# Designing a minibinder against the DisA DAC domain

The target is the DAC domain of DNA integrity scanning protein DisA from Acetivibrio thermocellus.

Target sequence: DDEIIEVLRMMAPGTSLREGLDNILLARTGALIVIGDSEKVLSLVDGGFYINKDYTPAHIYELAKMDGAIILSKDLKKILYANALLVPDTSIPTAETGTRHKTADRVAKQTGEVVVSISQRRNIITIYMGSRKYILRET

Starting binder sequence: SEDEEAYKQIEKKVDNMFDDLKEKGYKLKELDKEDVKEFFEDLSKKVPPKEILEQLNKFSNLKLYKFLVILVKIMKEEKEKKNQ

Modelled complex:
Amino acid sequence: DDEIIEVLRMMAPGTSLREGLDNILLARTGALIVIGDSEKVLSLVDGGFYINKDYTPAHIYELAKMDGAIILSKDLKKILYANALLVPDTSIPTAETGTRHKTADRVAKQTGEVVVSISQRRNIITIYMGSRKYILRET
Amino acid sequence: SEDEEAYKQIEKKVDNMFDDLKEKGYKLKELDKEDVKEFFEDLSKKVPPKEILEQLNKFSNLKLYKFLVILVKIMKEEKEKKNQ
């Protein structure tokens, strides 16, 4: 459980990552973000644009306006891909109903990386890590 | 070389994007062609031009334009930050 605590700390209010997620939430653009560029994650990417730009809350806010997923480096210093199509194994079970959330759940289960889904309709941030799901509450 | 030819095709793709959108009545004032050239010159140092071209071919011209507006903006912000 130290892993989930560490993930939640990197997304705590006041962090650079949380500022970016909150900006996207307020813009109501939605997002699908993978934190980690492991071989497992990259093997699921079909298309997208490799950009390798510095992570800032402003940059992720702008890139979230594009369709597809954003892939961040594990250390959160770089935005590696934007407009990525994630193609996880569809045989992986998920209880989610929306396509973005289904993809996020499956990618997290398949890769073990942290996946963040932001729902433009429901105005929530959901974190997927393995088989775990966590919804960020307002503070 | 293959890299030089692929890069020429990237430039042609960009030129065609601008021409096509201009013919369709778009104003195109958000994006300077010289900034786009700079962006792809920088990217070509790290990504083979053939791979860049392959990705660009997956965009409609309108999506490509909107994508480049964002990426050029980020490029300029990164360069301004480094010059401080």

All structures and effects on binding described here are computed, not measured.

1. What does F67M + E77T do to the starting binder? Predicted affinity is essentially unchanged, so the start remains the current lead. In binder helix 4, Met67 covers target Phe49 and Met66 as Phe67 did and also reaches Asn83, while Thr77 gives up a hydrogen bond to target His59. The two substitutions may be individually harmless, or they may cancel.

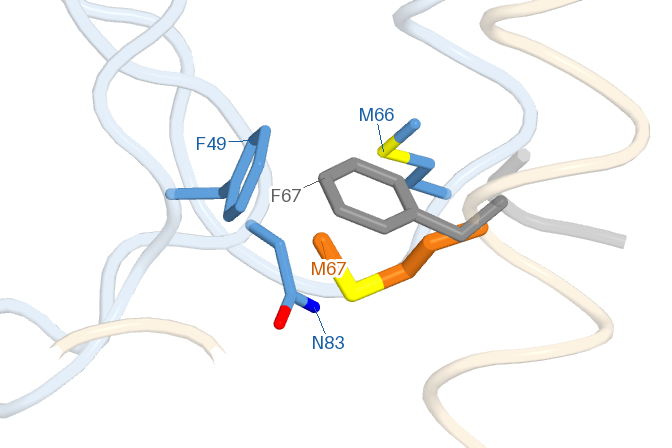
F67M beside target Phe49, Met66 and Asn83, with the old side chain gray, the new one orange and the target's residues blue. In every panel, a dashed line is a polar contact in that particular model; the description keeps to bonds found in a majority of the models.

2. How does I74L fare? Predicted binding is weaker. Ile74, in binder helix 4, sits against target Lys53, His59 and Leu63, whereas the leucine mutant cannot be placed reliably. The two side chains are isomers, which suggests that shape matters here as well as hydrophobicity.

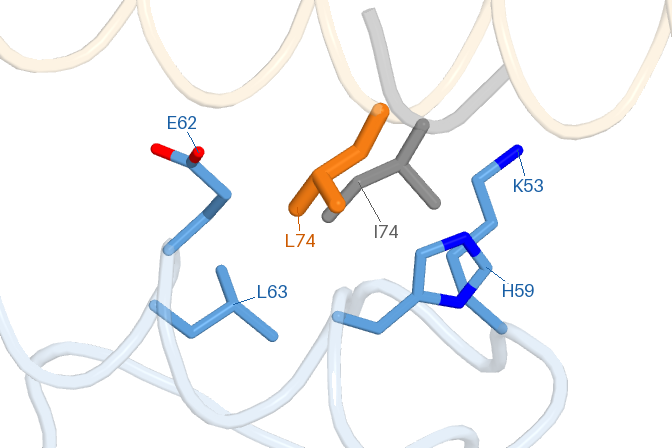
I74L with target Lys53, His59, Glu62 and Leu63.

3. What follows from K46Q + I70N? Computed binding goes down sharply, leaving no dependable arrangement of the complex. Binder Lys46 only grazes target Asn52, but Ile70 lies against target Glu62, Leu63 and Met66. A polar amide in that largely nonpolar contact is the likelier cause, though neither substitution is tested alone.

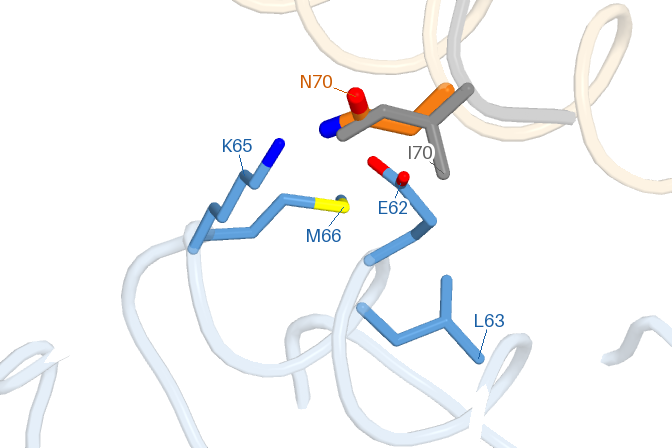
I70N with target Glu62, Leu63, Lys65 and Met66.

4. What is the effect of F67V + I74E? Predicted affinity falls steeply, and the binder's placement becomes uncertain. Valine offers less surface than the ring that covered target Phe49 and Met66, and glutamate puts a charge where isoleucine met target Leu63. Either could be responsible.

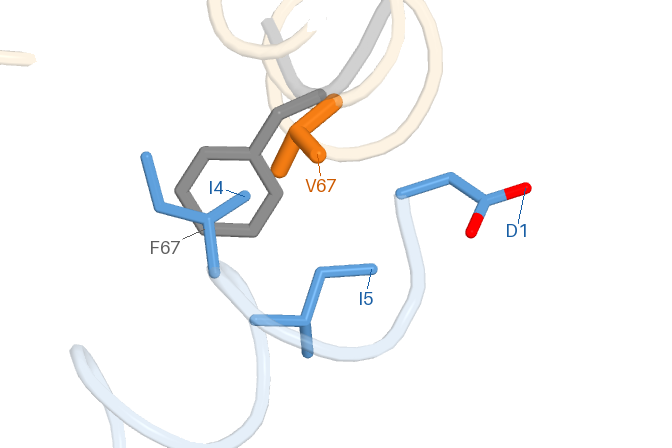
F67V, with the earlier binder superimposed on the mutant's pose, alongside target Asp1, Ile4 and Ile5.

5. How does K46I + Q55E + F67H compare? Predicted affinity increases, and this mutant becomes the current lead. Ile46, in binder helix 2, now rests on target Tyr50, a suitable partner for a nonpolar side chain. Glu55, in helix 3, keeps the hydrogen bond to the backbone of target Gly48, and His67 keeps a ring against target Phe49 and Met66. Binder Leu71 also gains target Met66, while Glu77 loses its bond to target His59. The credit cannot be divided among the three substitutions.

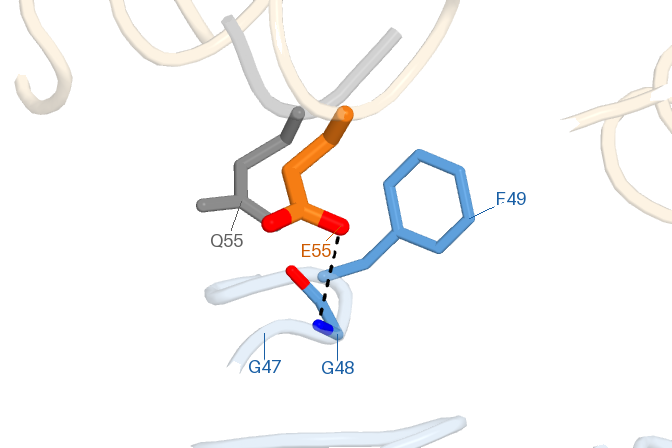
Q55E with target Gly47, Gly48 and Phe49.

6. What happens with I46K + V69K? The predicted effect is strongly negative, with no trustworthy pose. Restoring lysine removes the isoleucine that lay on target Tyr50. Binder Val69 has no stable contact with the target, so any harm from a charge there may come through the binder's own fold.

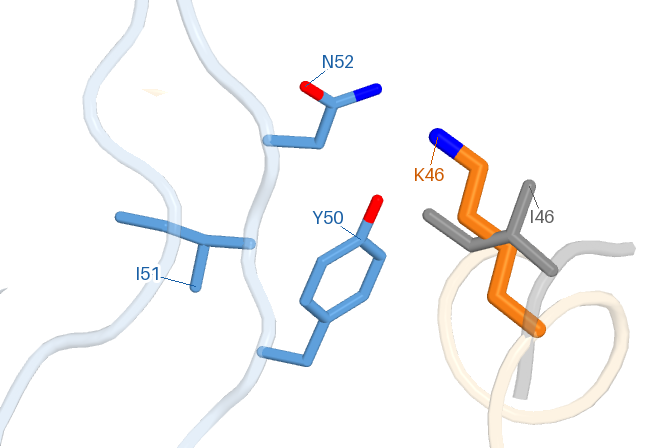
I46K with target Tyr50, Ile51 and Asn52.

7. Where does E55V + L71V take the design? Predicted binding is much weaker, and the docking is uncertain. Binder Leu71 touches the hydrophobic patch of target Phe49, Ile51 and Met66, which the shorter valine may fail to fill. At binder position 55, valine has no side-chain group for hydrogen bonding near target Gly48.

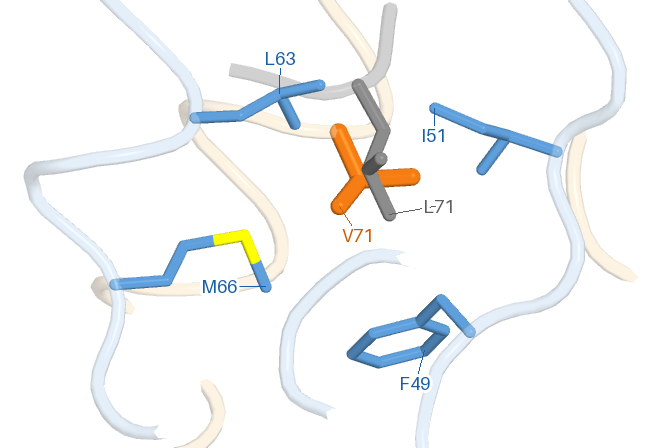
L71V with target Phe49, Ile51, Leu63 and Met66.

8. What does E55I do alone? Predicted affinity decreases. Ile55 touches target Gly48 and Phe49, but the hydrogen bond to the Gly48 backbone is gone, and binder Leu71 leaves target Met66. New links from binder Lys58 to target Asp46 and from Glu77 to target His59 do not compensate. The backbone of this glycine loop seems to prefer a polar partner.

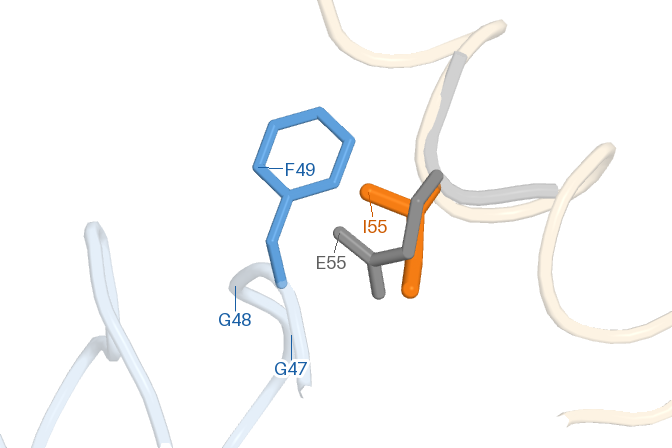
E55I with target Gly47, Gly48 and Phe49.

9. How does the binder respond to Q9K + N61P? Computed binding goes up, and both substitutions join the current lead. Neither position contacts the target consistently, before or after, and binder His67 actually loses target Phe49, so the contacts do not explain the gain. Proline at the start of helix 4 might steady the binder's shape, but that is conjecture.

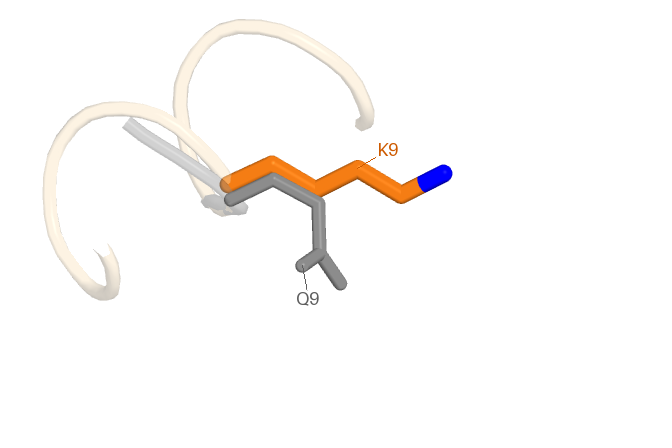
Q9K in the binder, with no target residue near enough to be drawn.

10. What comes of H67S? Predicted affinity falls a long way. His67 leaned on target Met66, which the small serine hardly reaches. The salt bridge from binder Lys63 to target Asp67 also disappears, and binder Lys73 ends up near the like charge of target Lys65. Bulk at position 67 probably helps seat helix 4.

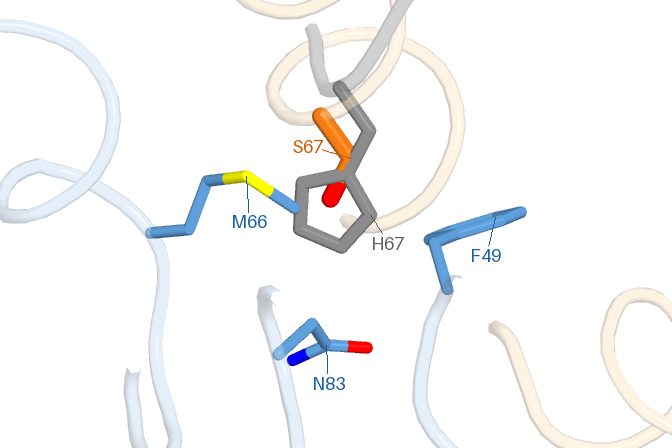
H67S with target Phe49, Met66 and Asn83.

11. What is the result of V47H + E55K? The predicted effect is negative. His47, in a binder loop, still meets target Tyr50, and Lys55 retains the hydrogen bond to target Gly48 while losing its packing against that residue. The reversed charge or the larger, more polar loop residue could be the cost, and keeping the hydrogen bond is evidently not enough.

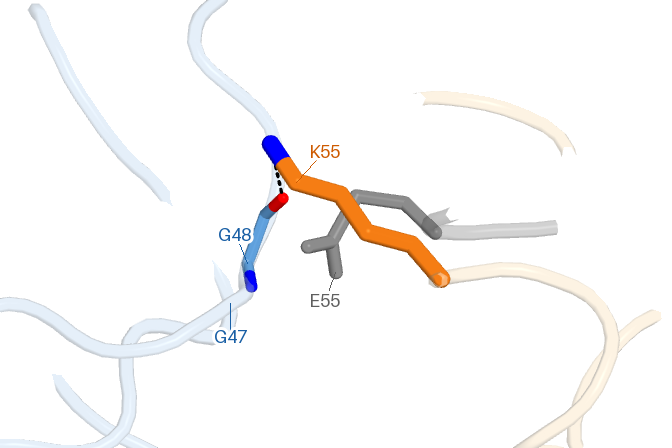
E55K with target Gly47 and Gly48.

12. How does E78G turn out? Computed binding goes down markedly, and no reliable pose remains. Glu78, late in binder helix 4, forms a salt bridge with target Lys53 and a hydrogen bond to the backbone of target Asp54. These apparently outweigh its closeness to Asp54's negative charge. Glycine removes that side chain and may also loosen the helix.

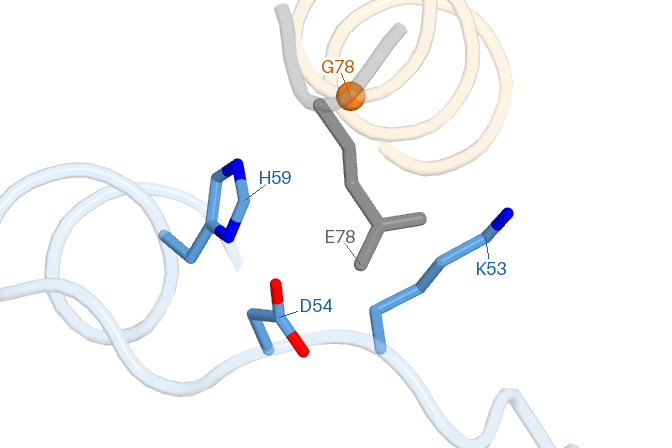
E78G with target Lys53, Asp54 and His59.

13. What does I46K + L62K + M75F bring? Predicted affinity decreases greatly. Binder Lys46 still touches target Tyr50 but brings a positive charge close to target Lys53, a plausible penalty even though binder Asp42 now pairs with that lysine. Binder position 62 makes no lasting target contact, and Phe75, like the methionine, only brushes Lys53. The separate effects are unresolved in this mutant.

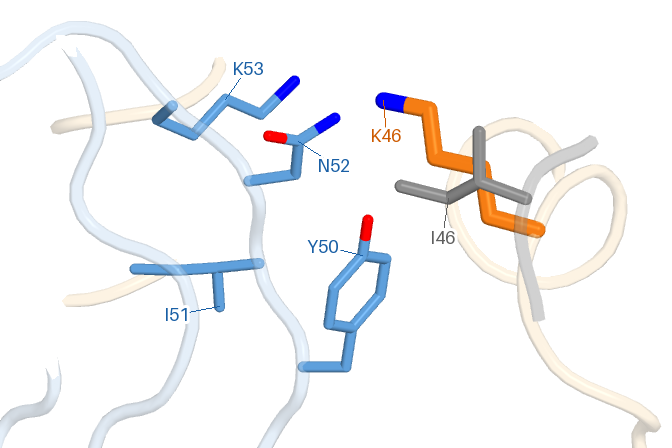
I46K with target Tyr50, Ile51, Asn52 and Lys53.

14. What about L43A + H67F + K82Y? Predicted binding is probably weaker. Ala43 loses a faint contact with target Tyr50, Phe67 covers target Met66 as histidine did, and Tyr82 adds a hydrogen bond to target Asp54. Binder Lys73 and Glu78 lose packing against target Glu62 and Asp54 respectively, which may offset the new bond.

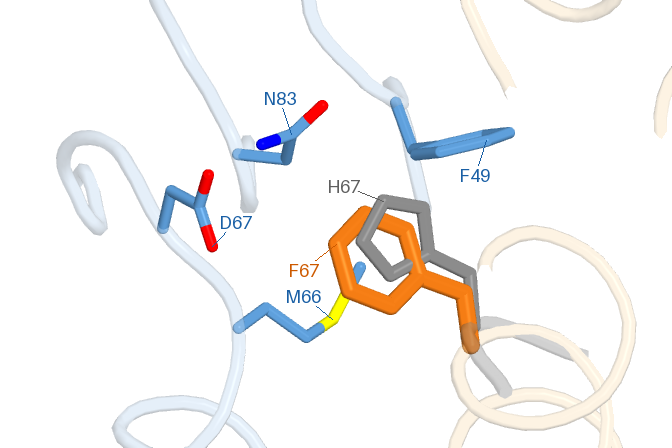
H67F with target Phe49, Met66, Asp67 and Asn83.

15. What does M75F do by itself? Predicted affinity rises substantially, making this mutant the current lead. Where methionine merely skimmed target Lys53, the ring on binder helix 4 settles against both Lys53 and Ile51, and binder Ile46 also reaches target Ile51. Phenylalanine appears to fill out a hydrophobic cluster. The loss in mutant 13 therefore points to I46K, L62K or their interplay with Phe75.

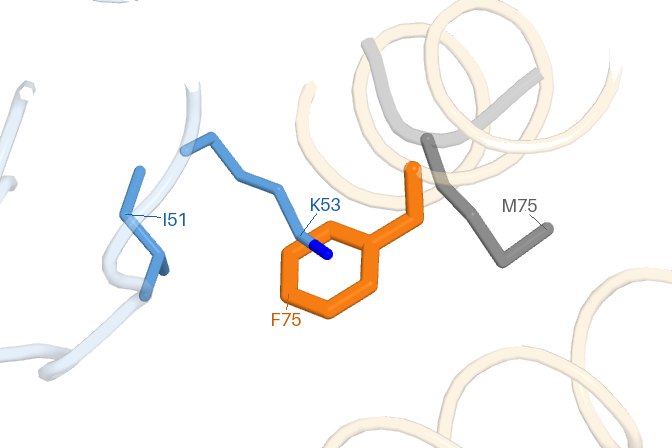
M75F with target Ile51 and Lys53.

16. How does E55H + F59Q + L71I perform? Computed binding goes down. His55 and Gln59 both hydrogen bond to target Asn83, and Ile71 adds target Ile51. However, the ring of binder Phe59 no longer covers target Phe49, binder Lys73 loses its salt bridge to target Glu62, and binder Ile46 and Ile74 part from target Ile51 and Lys53 respectively. The new contacts seem to be worth less than those surrendered.

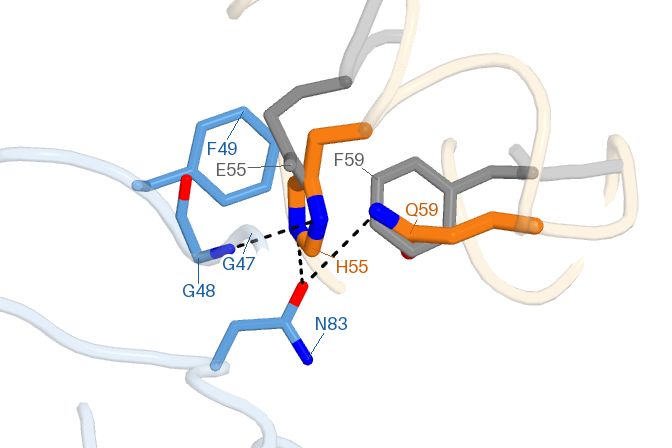
E55H + F59Q with target Gly47, Gly48, Phe49 and Asn83.

17. What does V47F change? Predicted binding is far weaker, and the complex has no convincing pose. The compact Val47 fits against target Tyr50, so a phenyl ring may be too large for this binder loop. That reading also suits the decline in the mutant carrying His47.

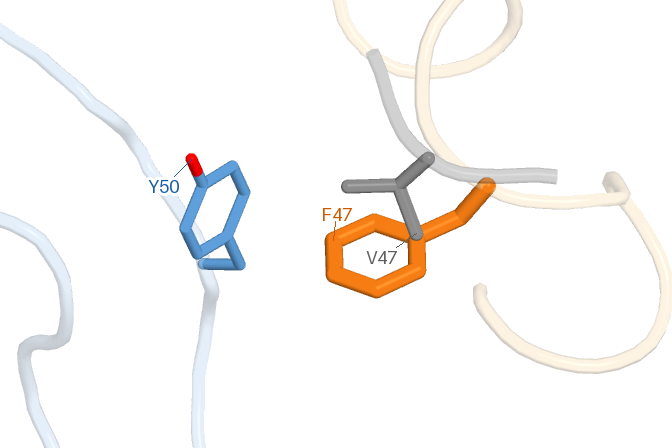
V47F with target Tyr50.

The best design overall is mutant 15, which carries Q9K + K46I + Q55E + N61P + F67H + M75F. Its predicted binding is far stronger than that of the start, and its interface is modelled with confidence.

Final binder sequence: SEDEEAYKKIEKKVDNMFDDLKEKGYKLKELDKEDVKEFFEDLSKIVPPKEILEELNKFSPLKLYKHLVILVKIFKEEKEKKNQ

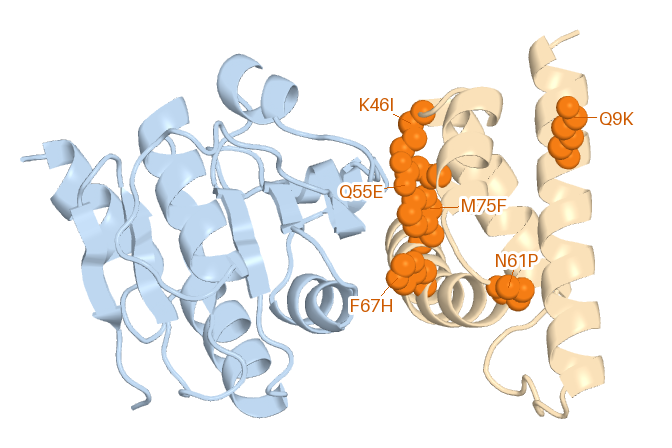
The final complex, with the target pale blue, the binder pale orange and the side chains that differ from the start as orange spheres.

The predictions favor a binder that covers target Phe49, Tyr50, Ile51, Leu63 and Met66 with well-fitted nonpolar side chains. Binder Ile46 and a compact Val47 take Tyr50, Leu56 and Phe59 take Phe49, and helix 4 supplies Ile70, Leu71, Ile74 and an aromatic Phe75. Position 67 suits a sizeable residue such as histidine against target Met66. Single substitutions support the choices at binder positions 47, 67, 74 and 75, while the other assignments rest on combined substitutions or contacts alone.

Around this core, the predictions favor polar partners: binder Glu55 at the backbone of target Gly48, and binder Glu78, Lys73 and Lys63 paired with target Lys53, Glu62 and Asp67 respectively. In the binder, they argue against a bulky ring at 47, a nonpolar residue at 55, serine at 67, leucine at 74 and glycine at 78. Less certainly, they also disfavor lysine at 46 and polar residues at 70 or 74.